# Substitutions in a minibinder against a cupin barrel protein

The target is the Cupin 2 conserved barrel domain-containing protein from the Parcubacteria group.

Target sequence: MESKEQKIEELKQKGYDPVYVWDAEPNEEDPDHTHPFDTHLIILGGEIEIRMENKSIILQSGNVIDILREKVHYGKAGIQGCRYIVAEKH

Starting minibinder sequence: DREIAYEQLYHLYKYASYGPKAEELSEMKVRRILKRLIREGADKEFFRDLLEPIVEKIPEVKDDVEEFFSN

This is the structural model for those sequences.
Amino acid sequence: MESKEQKIEELKQKGYDPVYVWDAEPNEEDPDHTHPFDTHLIILGGEIEIRMENKSIILQSGNVIDILREKVHYGKAGIQGCRYIVAEKH
Amino acid sequence: DREIAYEQLYHLYKYASYGPKAEELSEMKVRRILKRLIREGADKEFFRDLLEPIVEKIPEVKDDVEEFFSN
Repeated sequence: MESKEQKIEELKQKGYDPVYVWDAEPNEEDPDHTHPFDTHLIILGGEIEIRMENKSIILQSGNVIDILREKVHYGKAGIQGCRYIVAEKH
Repeated sequence: DREIAYEQLYHLYKYASYGPKAEELSEMKVRRILKRLIREGADKEFFRDLLEPIVEKIPEVKDDVEEFFSN
């Protein structure tokens, strides 16, 4: 089974920089926003709702999502919070 | 855990440079993290060298950082 550290190293080798862990608190909510870089998320535990283009997805451990640069998105961590890897490609 | 929080703050500091909306989002998240760290009784000196530059870049969190060091 691939460890968190192995996942991070693999992403760096694919050209993501930085790659780091985010601990979201229970119900942590980010209003609609964009980034000027591509983002790859890997959920490690808990759950998070991501809404893009008026469609919501609930992501849980093992799920991944790509949020391309300038894509408007919203996020809300579940009632137990959410821990995930964030990888940015600038 | 405190290492993760430090890294979160570091990336918010860097993200704040992307423009006013990014700074506003960073401000919101910095406040959230500081309140959590106060609640958890975190070692405040561990964060000092990063929180000083953060206040310089995001002046709106100055009071929140002062409160963090007062607890």

All structures and binding effects described here are computed rather than measured, and may be mistaken.

## Gln8→Tyr

With Gln8→Tyr, in the binder's first helix, computed binding goes down sharply. Gln8 lies against target Trp22 and Asp23 and hydrogen-bonds to the Asp23 backbone. Tyrosine touches target Tyr20 and Trp22 but lacks that bond. Binder Ile4 also loses target Asp23, and Ile33 replaces Leu12 and Lys29 against Trp22, suggesting that the bulky ring disturbs its neighbours. The starting design is retained.

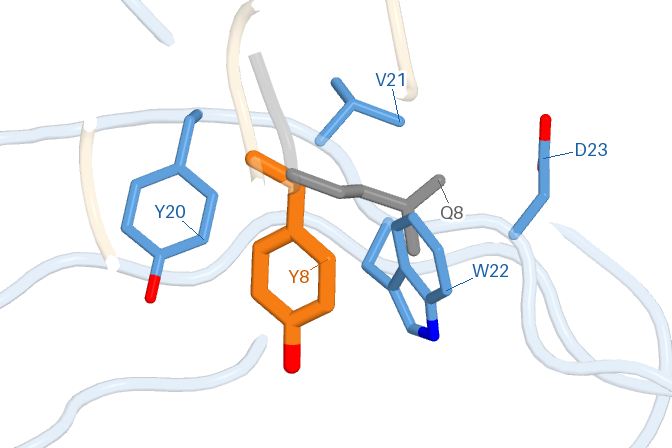
Gln8→Tyr beside target Tyr20, Trp22 and Asp23, with the old side chain gray, the new one orange and target residues blue. These views use one predicted model apiece and draw its polar contacts as dashes; the text counts only contacts that most of the models share.

## Lys29→Asn and Arg36→Asn

Combining Lys29→Asn and Arg36→Asn in helix 2 is predicted to be highly damaging. Lys29 rests on target Trp22 and pairs with Asp30, while Arg36 pairs with target Glu25 and hydrogen-bonds to the Asp23 backbone. The candidate cannot be placed reliably on the target and is dropped. Short, neutral asparagines cannot form these salt bridges, a plausible cause, although each substitution's share is unknown.

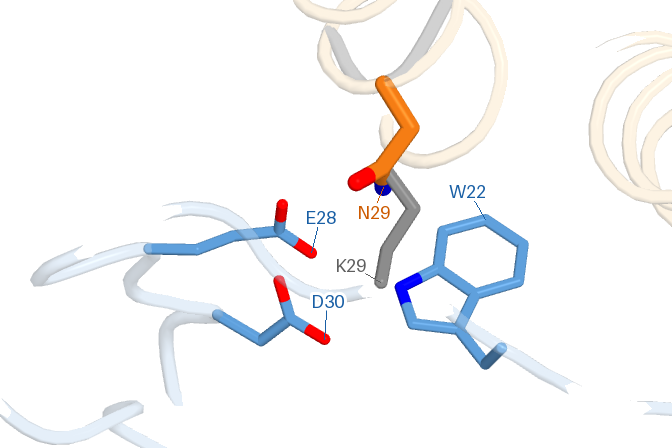
Lys29→Asn, overlaid on the earlier design's pose, with target Trp22, Glu28 and Asp30.

## His11→Asn

His11→Asn in helix 1 is predicted to be tolerated, with essentially no change. Histidine contacts target Pro18 and Tyr20, whereas the smaller asparagine reaches only Tyr20. The Pro18 contact therefore seems to contribute little. His11 stays in place.

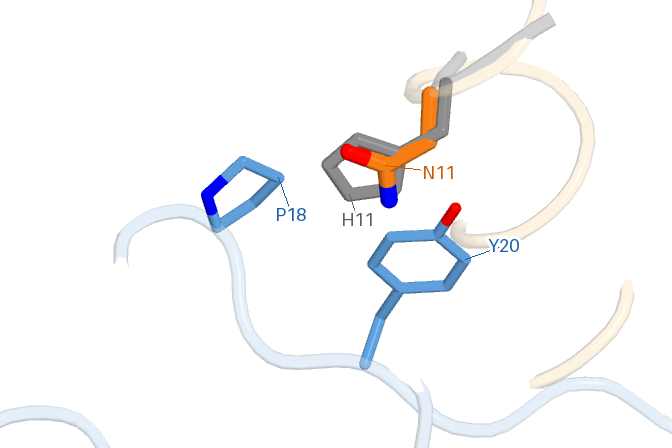
His11→Asn next to target Pro18 and Tyr20.

## Arg36→Glu

The predicted effect of Arg36→Glu is strongly negative. It removes the arginine that engages target Glu25 and the Asp23 backbone, and no dependable binding geometry emerges. A carboxylate here would probably be repelled by these acidic residues, and it cannot replace arginine as a hydrogen-bond donor. Arg36 is kept.

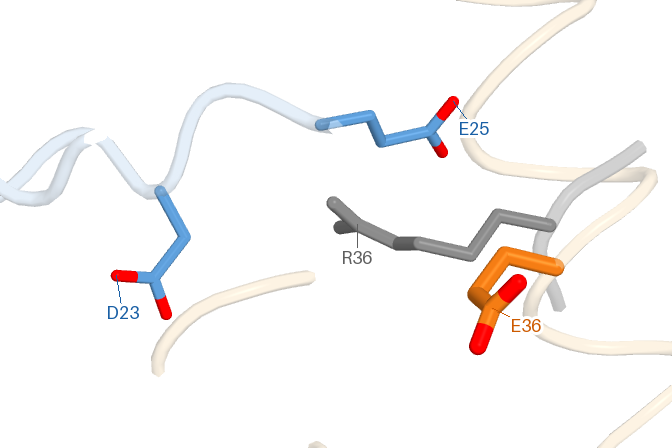
Arg36→Glu with target Asp23 and Glu25.

## Leu12→Tyr and Arg39→Tyr

The candidate carrying Leu12→Tyr and Arg39→Tyr is predicted to bind far worse. Leu12, in helix 1, sits against target Trp22, and Arg39, in helix 2, forms a salt bridge with target Glu25. The new complex is too uncertain for contacts to be assigned. Crowding at Trp22, loss of the charge pair, or both could be responsible, and neither substitution is adopted.

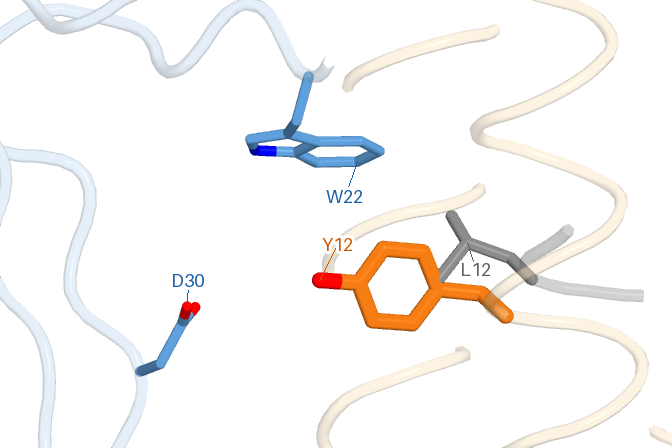
Leu12→Tyr near target Trp22 and Asp30.

## Arg32→Thr and Asp63→Lys

With Arg32→Thr and Asp63→Lys, computed binding goes up. In helix 2, Arg32 forms salt bridges with target Glu28 and Asp30 and a hydrogen bond to the Glu29 backbone. Threonine gives these up and leans on target Glu25, while binder Lys29 gains contact with Glu28.

Position 63, in helix 4, has no lasting contact with the target in either form. Lys29 may partly stand in for the arginine, and Lys63 may improve long-range attraction to the acidic surface, but the effects cannot be separated. This candidate becomes the best design so far.

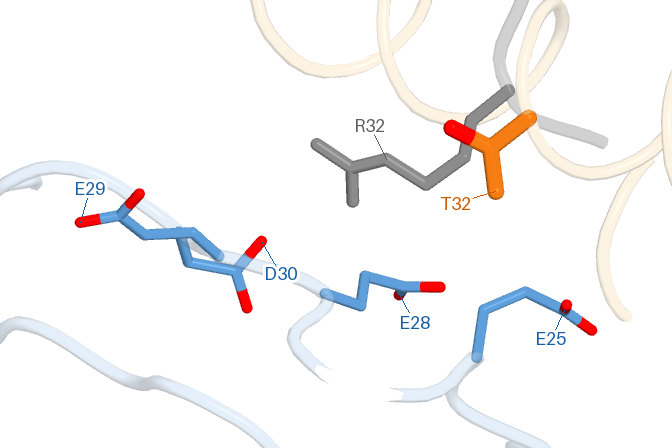
Arg32→Thr among target Glu25, Glu28, Glu29 and Asp30.

## Leu25→Lys

Leu25→Lys in helix 2 leaves computed binding about level with the best design so far. Leucine's nonpolar contact with target His33 gives way to a hydrogen bond from lysine to the same residue. Either way of engaging the imidazole ring appears to serve, and Leu25 is retained.

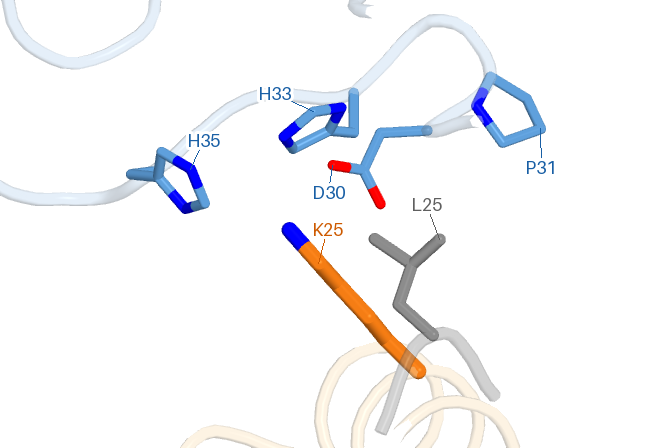
Leu25→Lys with target Asp30, Pro31, His33 and His35.

## Leu25→Gln and Arg39→Ile

Together, Leu25→Gln and Arg39→Ile have a large negative predicted effect. Gln25 only grazes target Asp30 and His33, Ile39 offers nothing in place of the salt bridge to target Glu25, and binder Lys29 no longer rests on Glu28. Helix 2 thus seems to loosen at both ends, though either substitution could dominate. The pair is discarded.

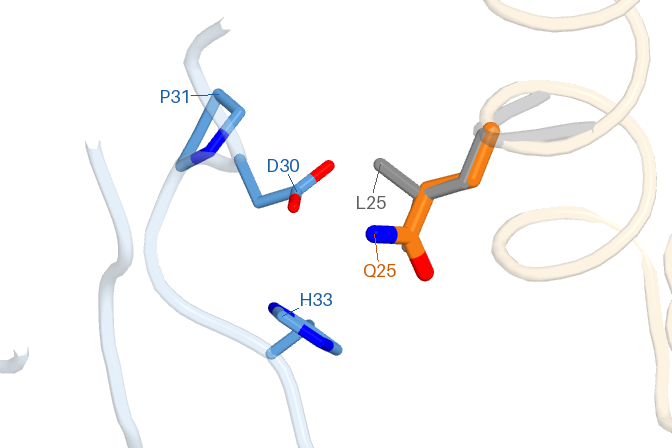
Leu25→Gln beside target Asp30, Pro31 and His33.

## His11→Arg

His11→Arg is predicted to be advantageous. Arginine lies against target Pro18 and Tyr20 as histidine does, and binder Lys29 loses its packing against target Glu28, so the contacts do not explain the gain. Since neutral asparagine makes no difference here, arginine's positive charge or longer reach may be what helps. Arg11 is carried forward.

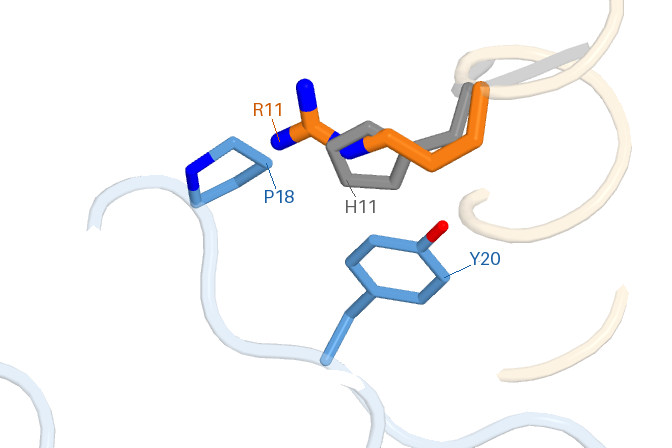
His11→Arg alongside target Pro18 and Tyr20.

## Ala22→Asp and Leu25→Phe

When Ala22→Asp and Leu25→Phe are introduced in helix 2, computed binding goes down steeply. Ala22 has no stable partner on the target, and aspartate merely brushes Thr34. Phe25 contacts target Asp30 instead of His33. Meanwhile, binder Tyr15 stops packing against target His35 and gains hydrogen bonds to Tyr20 and Glu88. Poorer contact with the histidines, or added negative charge near an acidic surface, may underlie the result. Neither substitution is kept.

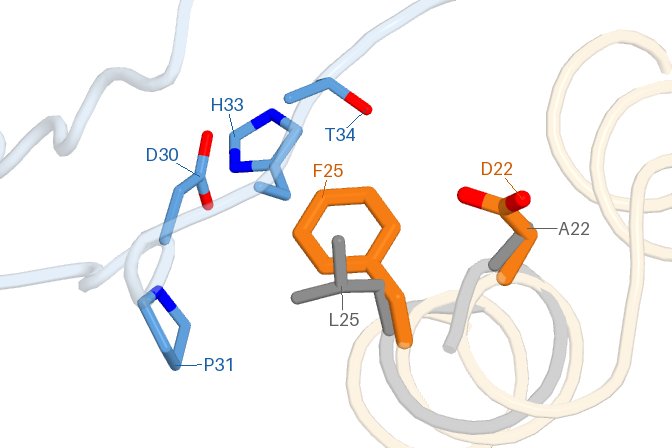
Leu25→Phe and Ala22→Asp with target Asp30, Pro31, His33 and Thr34.

## Tyr18→Trp and Arg36→Gln

Tyr18→Trp combined with Arg36→Gln has a strongly negative predicted effect. Tyr18, in helix 1, covers target Pro36 and Phe37, while Arg36 holds target Glu25 and the Asp23 backbone. The candidate settles into no well-defined position on the target. Loss of the Arg36 salt bridge is a likely contributor, since the other candidates lacking this arginine also fare badly, but the larger tryptophan ring may play a part. Tyr18 and Arg36 both stay.

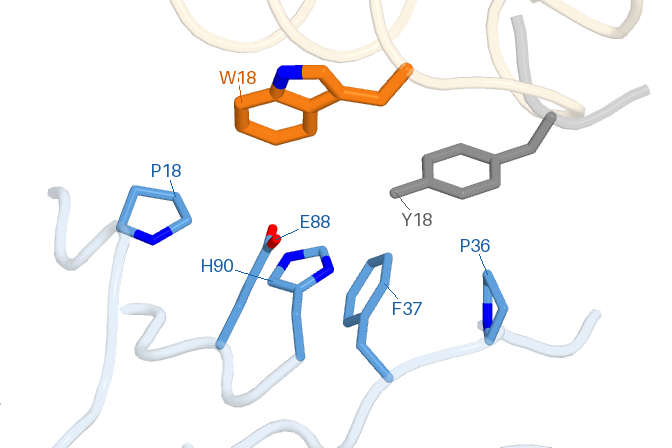
Tyr18→Trp, overlaid on the earlier design's pose, with target Pro36, Phe37 and His90.

## Leu25→Ser

With Leu25→Ser alone, the candidate is predicted to bind much worse. Serine loses target His33 and makes only a glancing contact with Asp30. Because lysine is tolerated here, the likely problem is failure to reach His33 rather than polarity itself. Leu25 remains.

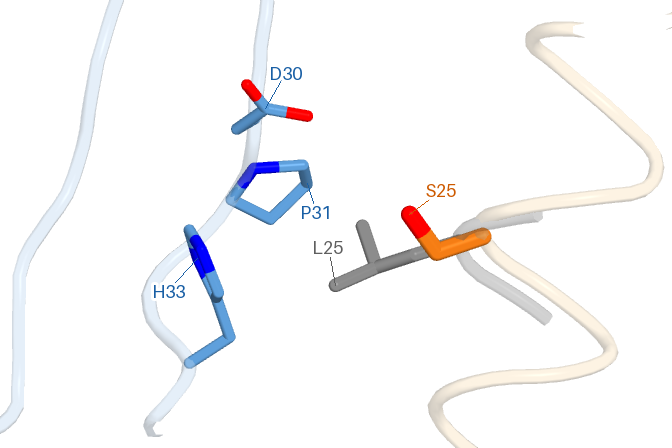
Leu25→Ser near target Asp30, Pro31 and His33.

## Tyr15→Gln and Leu25→Phe

The predicted effect of Tyr15→Gln with Leu25→Phe is roughly neutral. Tyr15, in helix 1, lies against target His35 and Phe37 and hydrogen-bonds to His35 and the Thr34 backbone. Glutamine bonds instead to target Tyr20 and Glu88, which may compensate. Phe25 here touches target His33 as well as Asp30, consistent with His33 contact mattering, although phenylalanine is never tested alone. The best design so far is unchanged.

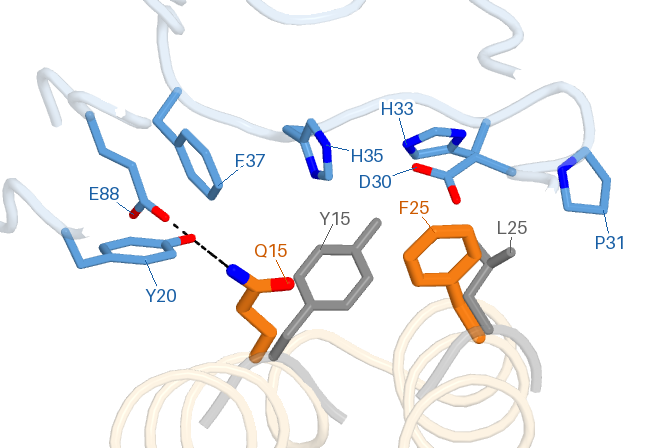
Tyr15→Gln and Leu25→Phe among target Tyr20, His33, His35, Phe37 and Glu88.

## Ser26→Ala and Phe69→Leu

Ser26→Ala and Phe69→Leu together have a positive predicted effect. Neither position, in helices 2 and 4 respectively, touches the target consistently before or after, so contacts offer no explanation. Alanine's preference for helices or altered packing within the binder might contribute. Both substitutions are carried forward.

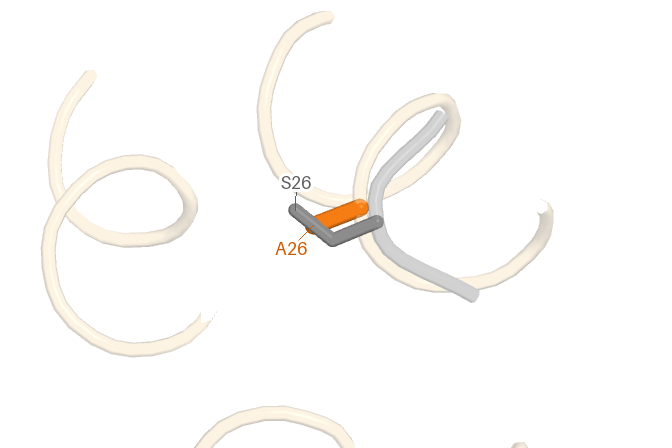
Ser26→Ala, with no target residue near enough to be drawn.

## Glu7→Lys and Arg39→His

Pairing Glu7→Lys with Arg39→His is predicted to be severely damaging. Glu7, in helix 1, rests on target Tyr20, and Arg39 pairs with target Glu25, but neither replacement maintains a contact. Binder Tyr18 gains packing against target His90, yet Ile4 loses target Val21, and Tyr15 and Arg36 lose their hydrogen bonds to the target backbone. The disturbance appears to spread along both helices and cannot be assigned to one substitution. Both are dropped.

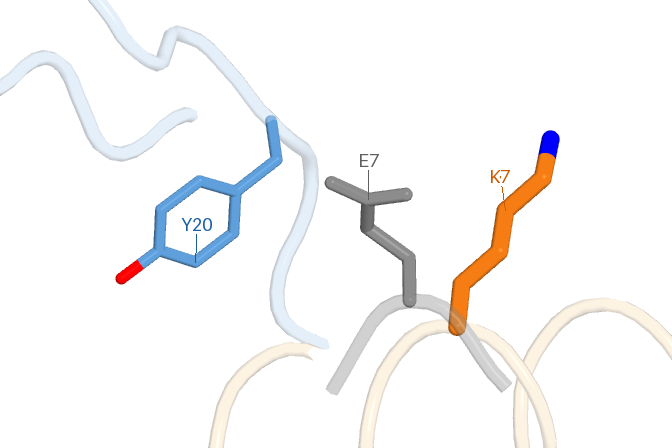
Glu7→Lys next to target Tyr20.

## Tyr18→Lys

After Tyr18→Lys, computed binding goes down. Lysine still touches target Pro36 and Phe37, and binder Lys29 regains packing against target Glu28, so no lost partner accounts for the decline. A flat aromatic ring probably covers this nonpolar patch better than a flexible, charged chain. Tyr18 is retained.

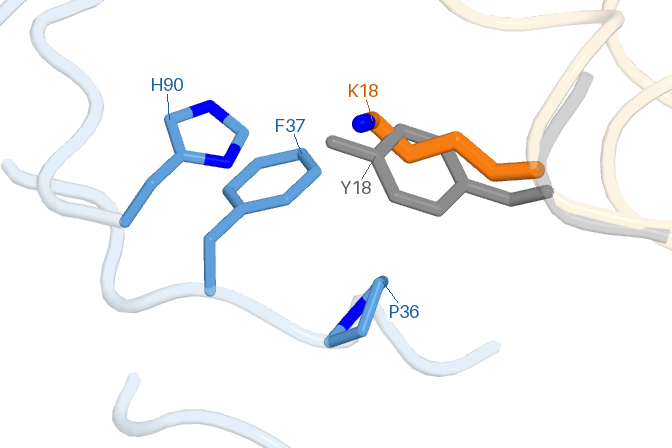
Tyr18→Lys with target Pro36, Phe37 and His90.

## Final design and target preferences

The best design overall carries His11→Arg, Ser26→Ala, Arg32→Thr, Asp63→Lys and Phe69→Leu. It is predicted to bind far better than the starting design, with a confidently modelled interface.

Final sequence: DREIAYEQLYRLYKYASYGPKAEELAEMKVRTILKRLIREGADKEFFRDLLEPIVEKIPEVKKDVEEFLSN

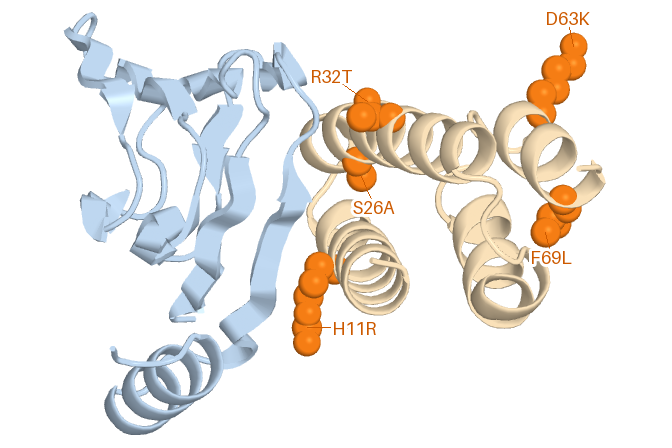
The final complex, with the target pale blue, the binder pale orange and side chains that differ from the start as orange spheres.

The predictions favor a first helix that fits closely against the target's Pro18–Asp23 strand and its Thr34–Phe37 segment. Binder Gln8 supplies a hydrogen bond to the target backbone, while Ile4, Glu7 and Leu12 provide packing. Arginine is preferred at position 11, and tyrosine over lysine at 18. Position 15 can hydrogen-bond through tyrosine or, at least alongside Phe25, glutamine.

On helix 2, they favor long, positive side chains at 29, 36 and 39, facing target Glu25, Glu28 and Asp30, although only position 36 is tested alone. Position 32 can be threonine, at least together with Lys63. Position 25 does best with a side chain that engages target His33, such as leucine or lysine.

The predictions argue against tyrosine at 8, serine at 25 and negative charge at 36, and against combinations that remove the salt bridges made by Lys29, Arg36 or Arg39.